# A minibinder against a plasmid pRiA4b Orf3-like domain

The binder covers a target surface where a helix bearing leucine, isoleucine, alanine and lysine side chains meets neighbouring loops, with a tryptophan on a separate helical segment. The target is a plasmid pRiA4b Orf3-like domain-containing protein from Pseudomonadota, and the binder is a 63-residue minibinder. All structures and binding effects described here are computed predictions, not measurements.

Target sequence: MADAARIYRLHIVVAEIAPPIWREIELRSDMTLTGLHGVIQALMGWHDYHLWAFWHDSQRFEPADLEEGGKSDPGTDPAVLTLGELLQKPRATLRYNYDFGDDWWLEITLISVGDSQPKLRYPRCLAGERAGPPEDCGGLPGFEELLAARTNPRSKHVKELLAWAGPDWNPEKFDLTLTNKILAALPVPRQLH

Starting binder: MRRRLTEEEVENVLRIARELVRKYRETGEKEYLLEFLLLVRAEAPYANPEGYRELMELVDEVD

Backbone model:
């Protein structure tokens, strides 16, 4: 049987940050939104500590709360809804919100649709710039404070912020190789039914 | 806000990291590789300089 899944090239950018923090990736169109959430966590260096949701055309897609007796709805359940069911044409968009306190928003754009190549593994990251904002850094204000600290490191408070970020923290560096090693080790995404 | 690891915590991270790499080399199971890579990404920024260096050397050593 012919494989109906296509390869989607996506551009992903963290909203309201300049210069941009962005990634360009390729993945299968039959990846679920929950699968894409896992890919985004890998791309940004996040640890899946917080709630998340996708938004498309003002509609919200968030994990079903099965522990409180909720039932999944396949039309809005990110565990079964695929990218191919949601994004049909180049320039179609999807938004992702992670950590409702820090309130990170990512803008996701379908750039192109193609066929899988036998020598390539998917998902894969093709390019990106800058590190993702550190987990729990306090959203945009906290991230801006960390960036400012690197350019004027004279006070005790600033030195404490830099120590918090860690000795290898470089907001301008995106580690494509490590990111792709993590992506290749992720569990194979599947539809659940 | 995440805080720098104590020396004891760094040693525990290194012990776990070495074990995960060893298990991955012995079994080929990607689950051990994934756990190792996620541990490195989570903890290396908060390690002391020596711990950071060892963690990154381990990353370079896995395929």
């Amino acid at each position: 049987m012919a494989d109906a899944a296509r390869i989607y090239r996506l551009h992903i950018v963290v909203a309201e940050i300049a210069p941009p923090i962005w990634r360009e990736i390729e993945l299968r169109s039959d990846m679920t939104l929950t699968g894409l959430h896992g890919v985004i966590q890998a791309l940004m260096g996040w640890h899946d500590y917080h709630l998340w949701a996708f938004w498309h055309d003002s509609q919200r897609f968030e994990p079903a709360d099965l522990e409180e007796g909720g039932k999944s709805d396949p039309g809005t359940d990110p565990a079964v809804l695929t990218l191919g069911e949601l994004l049909q044409k180049p320039r179609a968009t999807l938004r992702y919100n992670y950590d409702f306190g820090d309130d990170w928003w990512l803008e996701i754009t379908l750039i192109s649709v193609g066929d899988s190549q036998p020598k390539l593994r998917y998902p894969r990251c093709l390019a990106g710039e800058r590190a993702g904002p550190p987990e729990d850094c306090g959203g945009l204000p906290g991230f801006e404070e960390l960036l400012a600290a690197r350019t004027n490191p004279r006070s005790k408070h600033v030195k404490e912020l830099l120590a918090w970020a860690g000795p290898d923290w470089n907001p301008e560096k995106f580690d494509l190789t490590l990111t792709n090693k993590i992506l290749a080790a992720l569990p194979v995404p599947r539809q659940l039914h | 806000m995440r805080r720098r690891l104590t020396e004891e915590e760094v040693e525990n991270v290194l012990r776990i990291a070495r074990e995960l790499v060893r298990k991955y080399r012995e079994t080929g199971e990607k689950e051990y590789l994934l756990e190792f890579l996620l541990l490195v990404r989570a903890e290396a920024p908060y390690a002391n300089p020596e711990g950071y260096r060892e963690l990154m050397e381990l990353v370079d050593e896995v395929d």

At the start, Leu33, Leu34 and Leu37 of the binder's second helix lie against target Lys181, Ile182, Ala185 and Leu186. The binder's C-terminal backbone hydrogen-bonds to target Lys181, and its Met1 rests on target Trp164. Each step makes one or two replacements in the incumbent, the best design so far.

## The chain ends and the second helix

Step 1 changes binder valine 62 to tryptophan in the C-terminal loop, where the valine's backbone hydrogen-bonds to target Lys181. Predicted affinity is essentially unchanged, and the incumbent stays. The tryptophan only grazes Lys181, while binder Tyr46 gains contact with target Ala165, so the added bulk appears to find little use.

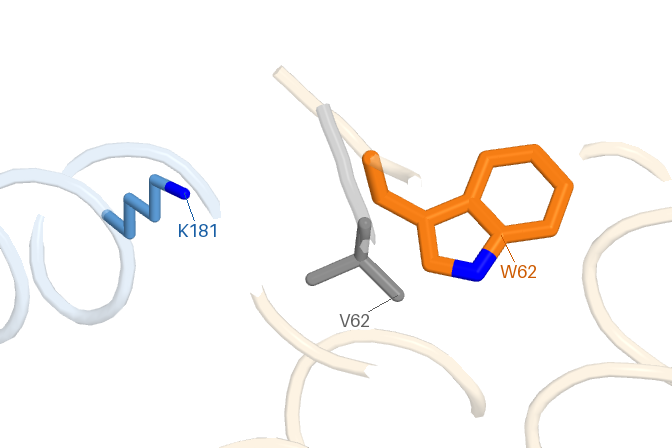
Binder valine 62 (gray) to tryptophan (orange), with target Lys181 (blue). Dashes in these pictures mark polar contacts in a single prediction; the text follows the consensus of the predictions, so the two can differ.

Step 2 pairs arginine 2 to glutamine, in the N-terminal loop, with leucine 38 to threonine, in the second helix. The old residues lightly touch target Trp164 and Ile182, respectively. The pair is expected to reduce affinity and is dropped. No reliable bound arrangement emerges, and neither replacement can be blamed alone.

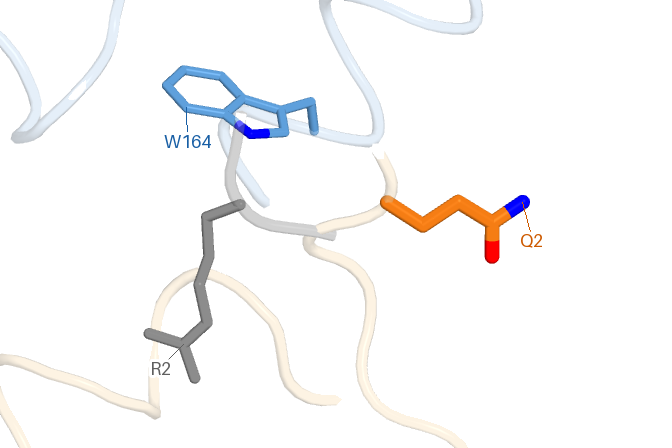
Arginine 2 to glutamine, overlaid on the earlier pose, with target Trp164.

Step 3 changes arginine 41 to glutamine in the second helix. The arginine hydrogen-bonds to the backbone of target Ala42 and lies against that residue and Ile182. The result is a large predicted gain, and the variant becomes the incumbent. Glutamine keeps the hydrogen bond and fits against target Gly45 and Ile182, while binder Val59 gains contact with target Leu178. A shorter, neutral donor probably suits this partly nonpolar site because it satisfies the backbone without burying a charge.

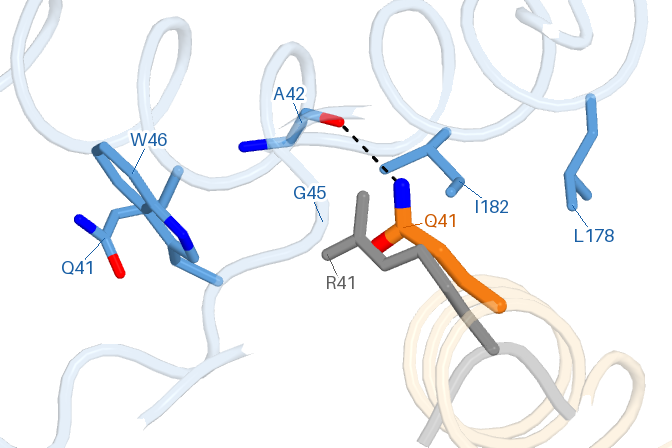
Binder arginine 41 to glutamine, with target Ala42, Gly45, Leu178 and Ile182.

Step 4 combines methionine 1 to phenylalanine with valine 59 to tyrosine. Met1 now brushes target Asp136, while Val59, in the third helix, contacts target Leu178 and Lys181 and hydrogen-bonds to the lysine through its backbone. A large predicted loss rules the pair out. The variant has no dependable pose; tyrosine may crowd the target helix, but its effect is not isolated.

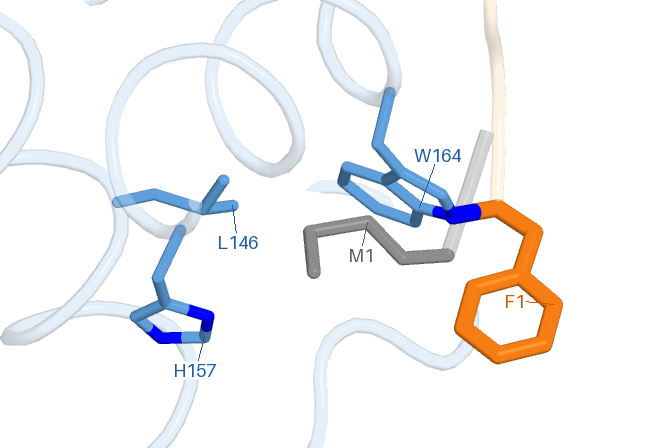
Methionine 1 to phenylalanine, with target Leu146, His157 and Trp164.

Step 5 changes leucine 38 to arginine, where the leucine grazes target Ile182. This is expected to reduce affinity sharply, so leucine stays. The arginine only skims target Leu186, and binder Val62 loses its backbone bond to target Lys181. A charge is probably costly beside these nonpolar side chains.

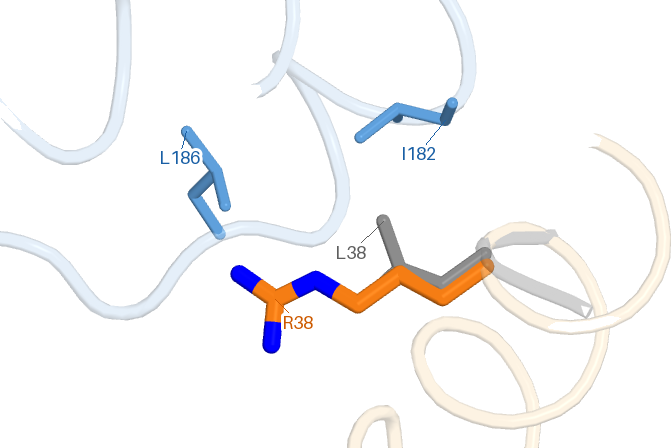
Leucine 38 to arginine, with target Ile182 and Leu186.

Step 6 makes two replacements in the terminal loops, arginine 2 to isoleucine and aspartate 63 to glutamate. Neither old residue has a consistent target contact in the incumbent. Together they are expected to enhance affinity greatly, and both are carried forward. Ile2 lightly touches target Ala163 and Trp164, and Glu63 finds no lasting partner. The backbones of binder Met1 and Arg3 now hydrogen-bond to target Trp164, although binder Val62 loses its bond to target Lys181. Isoleucine may favor an extended chain suited to backbone pairing, but the credit belongs to the pair.

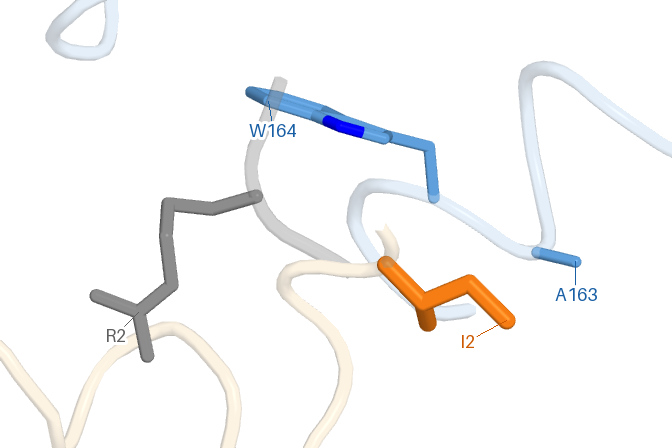
Arginine 2 to isoleucine, with the old binder overlaid on the new pose beside target Ala163 and Trp164.

Step 7 applies leucine 38 to arginine to the new incumbent, in which the leucine sits against target Ile182. The predicted loss is again large, and the replacement is discarded. Arginine makes only glancing contact with target His47 and Ile182. The same result in two backgrounds suggests that this site prefers a nonpolar side chain.

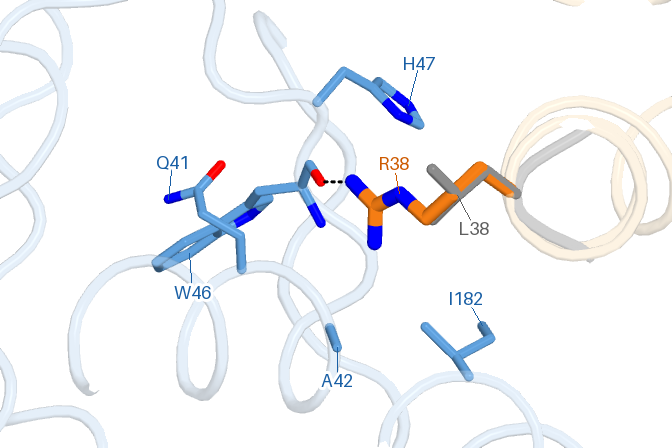
Leucine 38 to arginine, with target Ala42, Trp46, His47 and Ile182.

## The target loops around His47 and Asp168

Step 8 changes binder alanine 42 to lysine in the second helix, where the alanine rests on target His47. A predicted gain makes this the incumbent. Lysine keeps that contact and adds a hydrogen bond to target Tyr49, while binder Lys30 gains one to the backbone of target Ala184. Its length probably lets it lie along the histidine and place a polar tip beyond it.

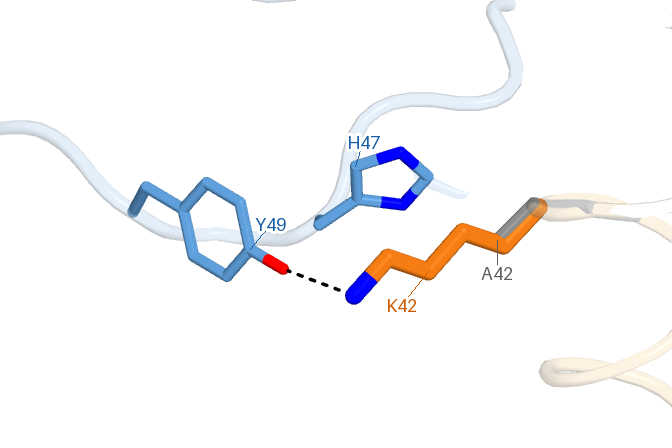
Binder alanine 42 to lysine, with target His47 and Tyr49.

Step 9 changes binder proline 49 to alanine in the third helix, where the proline contacts target Asp168. Modelled affinity holds about level, and proline is retained. Alanine scarcely reaches Asp168, but binder Tyr52 gains a hydrogen bond to target Lys173, which may compensate.

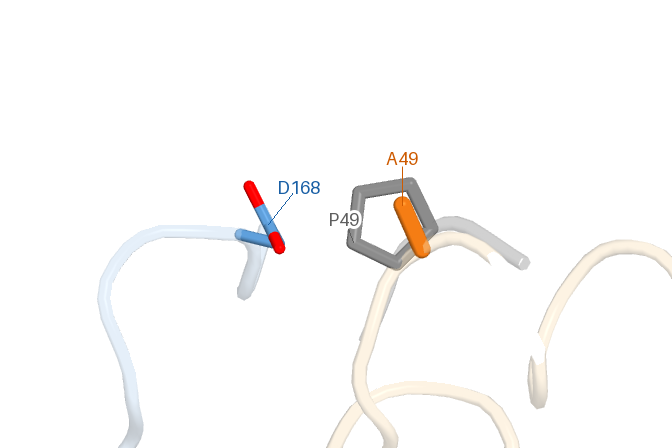
Binder proline 49 to alanine, with target Asp168.

Step 10 changes lysine 42 to leucine, replacing the side chain that meets target His47 and bonds to Tyr49. The outcome is a large predicted loss, and lysine stays. Leucine still contacts His47 but cannot bond to Tyr49. Binder Lys30 also loses its bond to target Ala184, although binder Tyr52 gains one to target Lys173. Nonpolar contact alone seems insufficient at position 42.

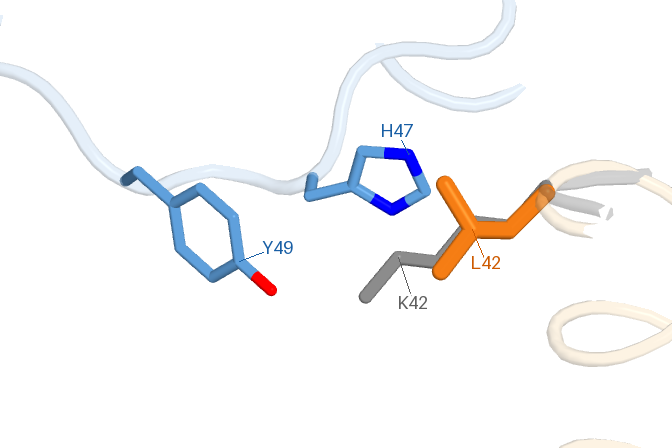
Lysine 42 to leucine, with target His47 and Tyr49.

## The target helices at Lys181 and Trp164

Step 11 combines leucine 37 to asparagine with valine 62 to alanine. Leu37 sits among target Leu178, Lys181 and Ile182, and the Val62 backbone bonds to Lys181 in this incumbent. The pair is expected to reduce affinity greatly and is set aside. The binder cannot be placed with confidence. A polar amide in a hydrophobic patch is the likelier cause, though the two effects are not separated.

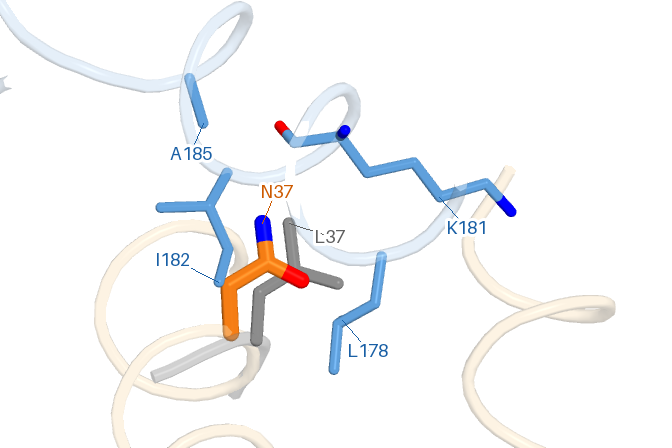
Leucine 37 to asparagine, overlaid on the earlier pose, with target Leu178, Lys181, Ile182 and Ala185.

Step 12 changes arginine 4 to glutamine in the N-terminal loop. The arginine pairs backbone to backbone with target Trp164 and lies on Gly166 and Pro167. Little change in affinity is predicted, so the incumbent stands. Glutamine keeps the pairing and the Gly166 contact, while the Pro167 contact and the bond from binder Lys30 to target Ala184 disappear. The backbone seems to matter more here than the side chain.

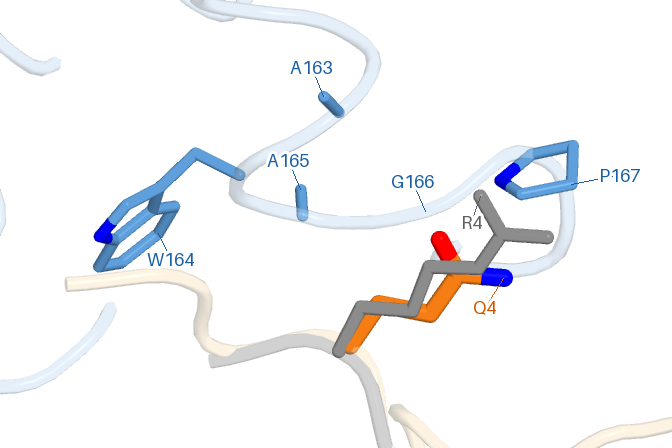
Arginine 4 to glutamine, with target Trp164, Gly166 and Pro167.

Step 13 changes the neighbouring arginine 3 to glutamine. This arginine both pairs with the backbone of target Trp164 and lies against that residue. A large predicted loss leaves the incumbent in place. Glutamine holds no stable contact, the binder shifts, and its Met1 and Arg4 lose their bonds to Trp164. Binder Arg4 and Asn48 settle against the tryptophan instead, and binder Pro45 bonds to target Trp169. Arginine often lies well on aromatic rings, and may thereby hold the whole N-terminal segment in register.

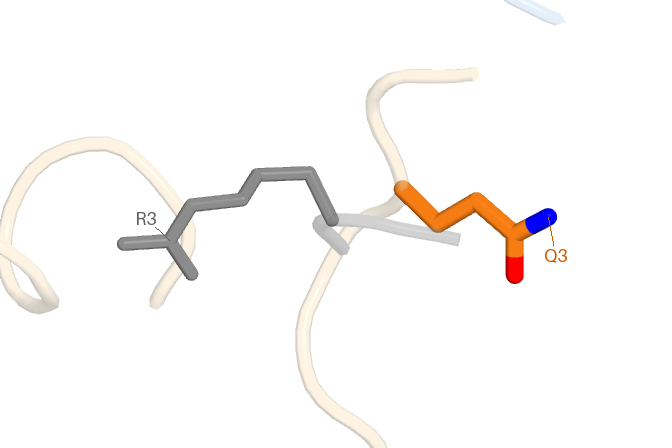
Arginine 3 to glutamine, with the old binder overlaid on the new pose.

## The second helix and the binder loops

Step 14 changes lysine 42 to serine, at the contact with target His47 and Tyr49. It is expected to reduce affinity substantially and is not kept. Serine still touches His47 but, although polar, is apparently too short to reach Tyr49.

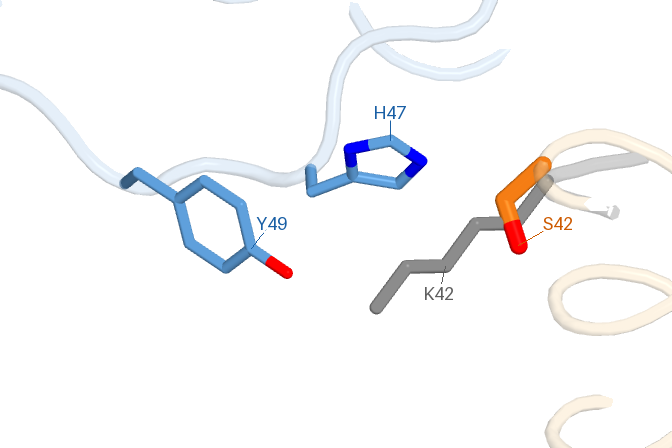
Lysine 42 to serine, with target His47 and Tyr49.

Step 15 changes lysine 30 to leucine in the second helix. The lysine sits near the like charge of target Arg121 and hydrogen-bonds to the backbone of target Ala184. A predicted loss follows, and lysine remains. Leucine makes no persistent contact, which suggests that the hydrogen bond is worth more than relief from the repulsion.

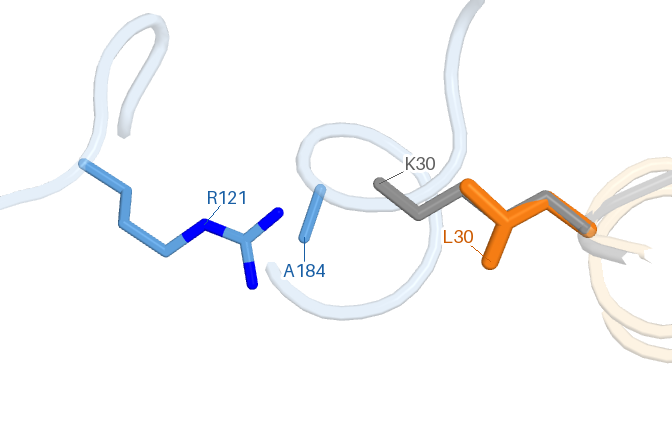
Lysine 30 to leucine, with target Arg121 and Ala184.

Step 16 joins arginine 3 to alanine with leucine 34 to lysine. Arg3 bonds to and lies against target Trp164, while Leu34 covers target Ala185 and Leu186. The predicted loss is large, and neither replacement is kept. No trustworthy pose results. Removing the tryptophan's partner or putting a charge on a nonpolar patch could each be responsible.

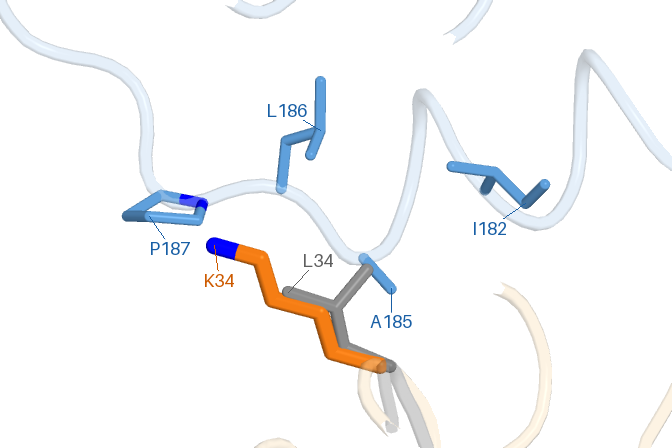
Leucine 34 to lysine, overlaid on the earlier pose, with target Ile182, Ala185, Leu186 and Pro187.

Step 17 makes two loop replacements, isoleucine 2 to leucine and asparagine 48 to serine. Ile2 brushes target Ala163 and Trp164, and Asn48 brushes target Asp168. Expected affinity is about the same, and the incumbent stays. Leucine sits more fully on Ala163, serine remains at the edge of Asp168, and binder Lys30 loses its bond to target Ala184. Both positions appear to tolerate similar side chains, at least in combination.

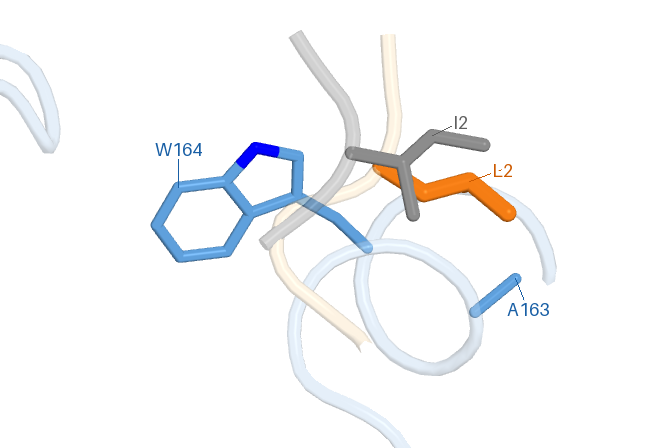
Isoleucine 2 to leucine, with target Ala163 and Trp164.

Step 18 changes lysine 42 to tyrosine, where the lysine contacts target His47 and bonds to Tyr49. The prediction is neutral, and lysine is retained. Tyrosine lies on His47 without the Tyr49 bond, so that bond is not indispensable. Its broad ring may compensate against the histidine in a way that alanine, leucine and serine cannot.

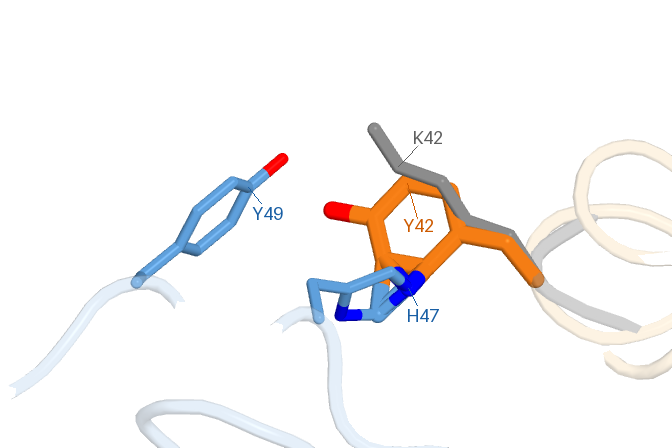
Lysine 42 to tyrosine, with target His47 and Tyr49.

## The whole interface

The best design is the incumbent from step 8, which carries arginine 2 to isoleucine, arginine 41 to glutamine, alanine 42 to lysine and aspartate 63 to glutamate. It shows a large predicted gain over the start, and its interface is modelled with confidence.

Final binder: MIRRLTEEEVENVLRIARELVRKYRETGEKEYLLEFLLLVQKEAPYANPEGYRELMELVDEVE

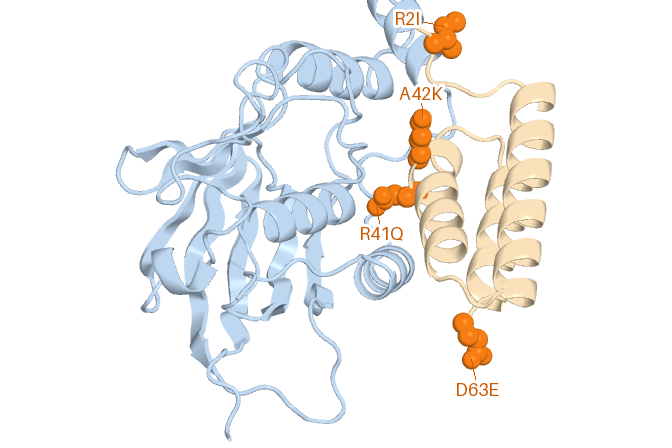
The final complex, with the target pale blue, the binder pale orange and the side chains that differ from the start as orange spheres.

The predictions favor a nonpolar face, formed by binder Leu33, Leu34, Leu37, Leu38 and Val59, over the target stretch from Leu178 to Leu186. Around it, they favor neutral glutamine at binder position 41 for the backbone of target Ala42, and lysine at 30 for the backbone of target Ala184. Binder position 42 does best with a long, polar-tipped side chain, lysine or tyrosine, against target His47. At the N-terminus, they favor backbone pairing with target Trp164, supported by binder Arg3 and accompanied by isoleucine or leucine at position 2. Binder positions 4, 48, 49 and 62 tolerate the replacements tried.

The predictions disfavor arginine at binder position 38, leucine or serine at 42, leucine at 30 and glutamine at 3. Less certainly, because the evidence comes from paired replacements, they also disfavor polar or charged residues at 34 and 37 and a bulky ring at 59.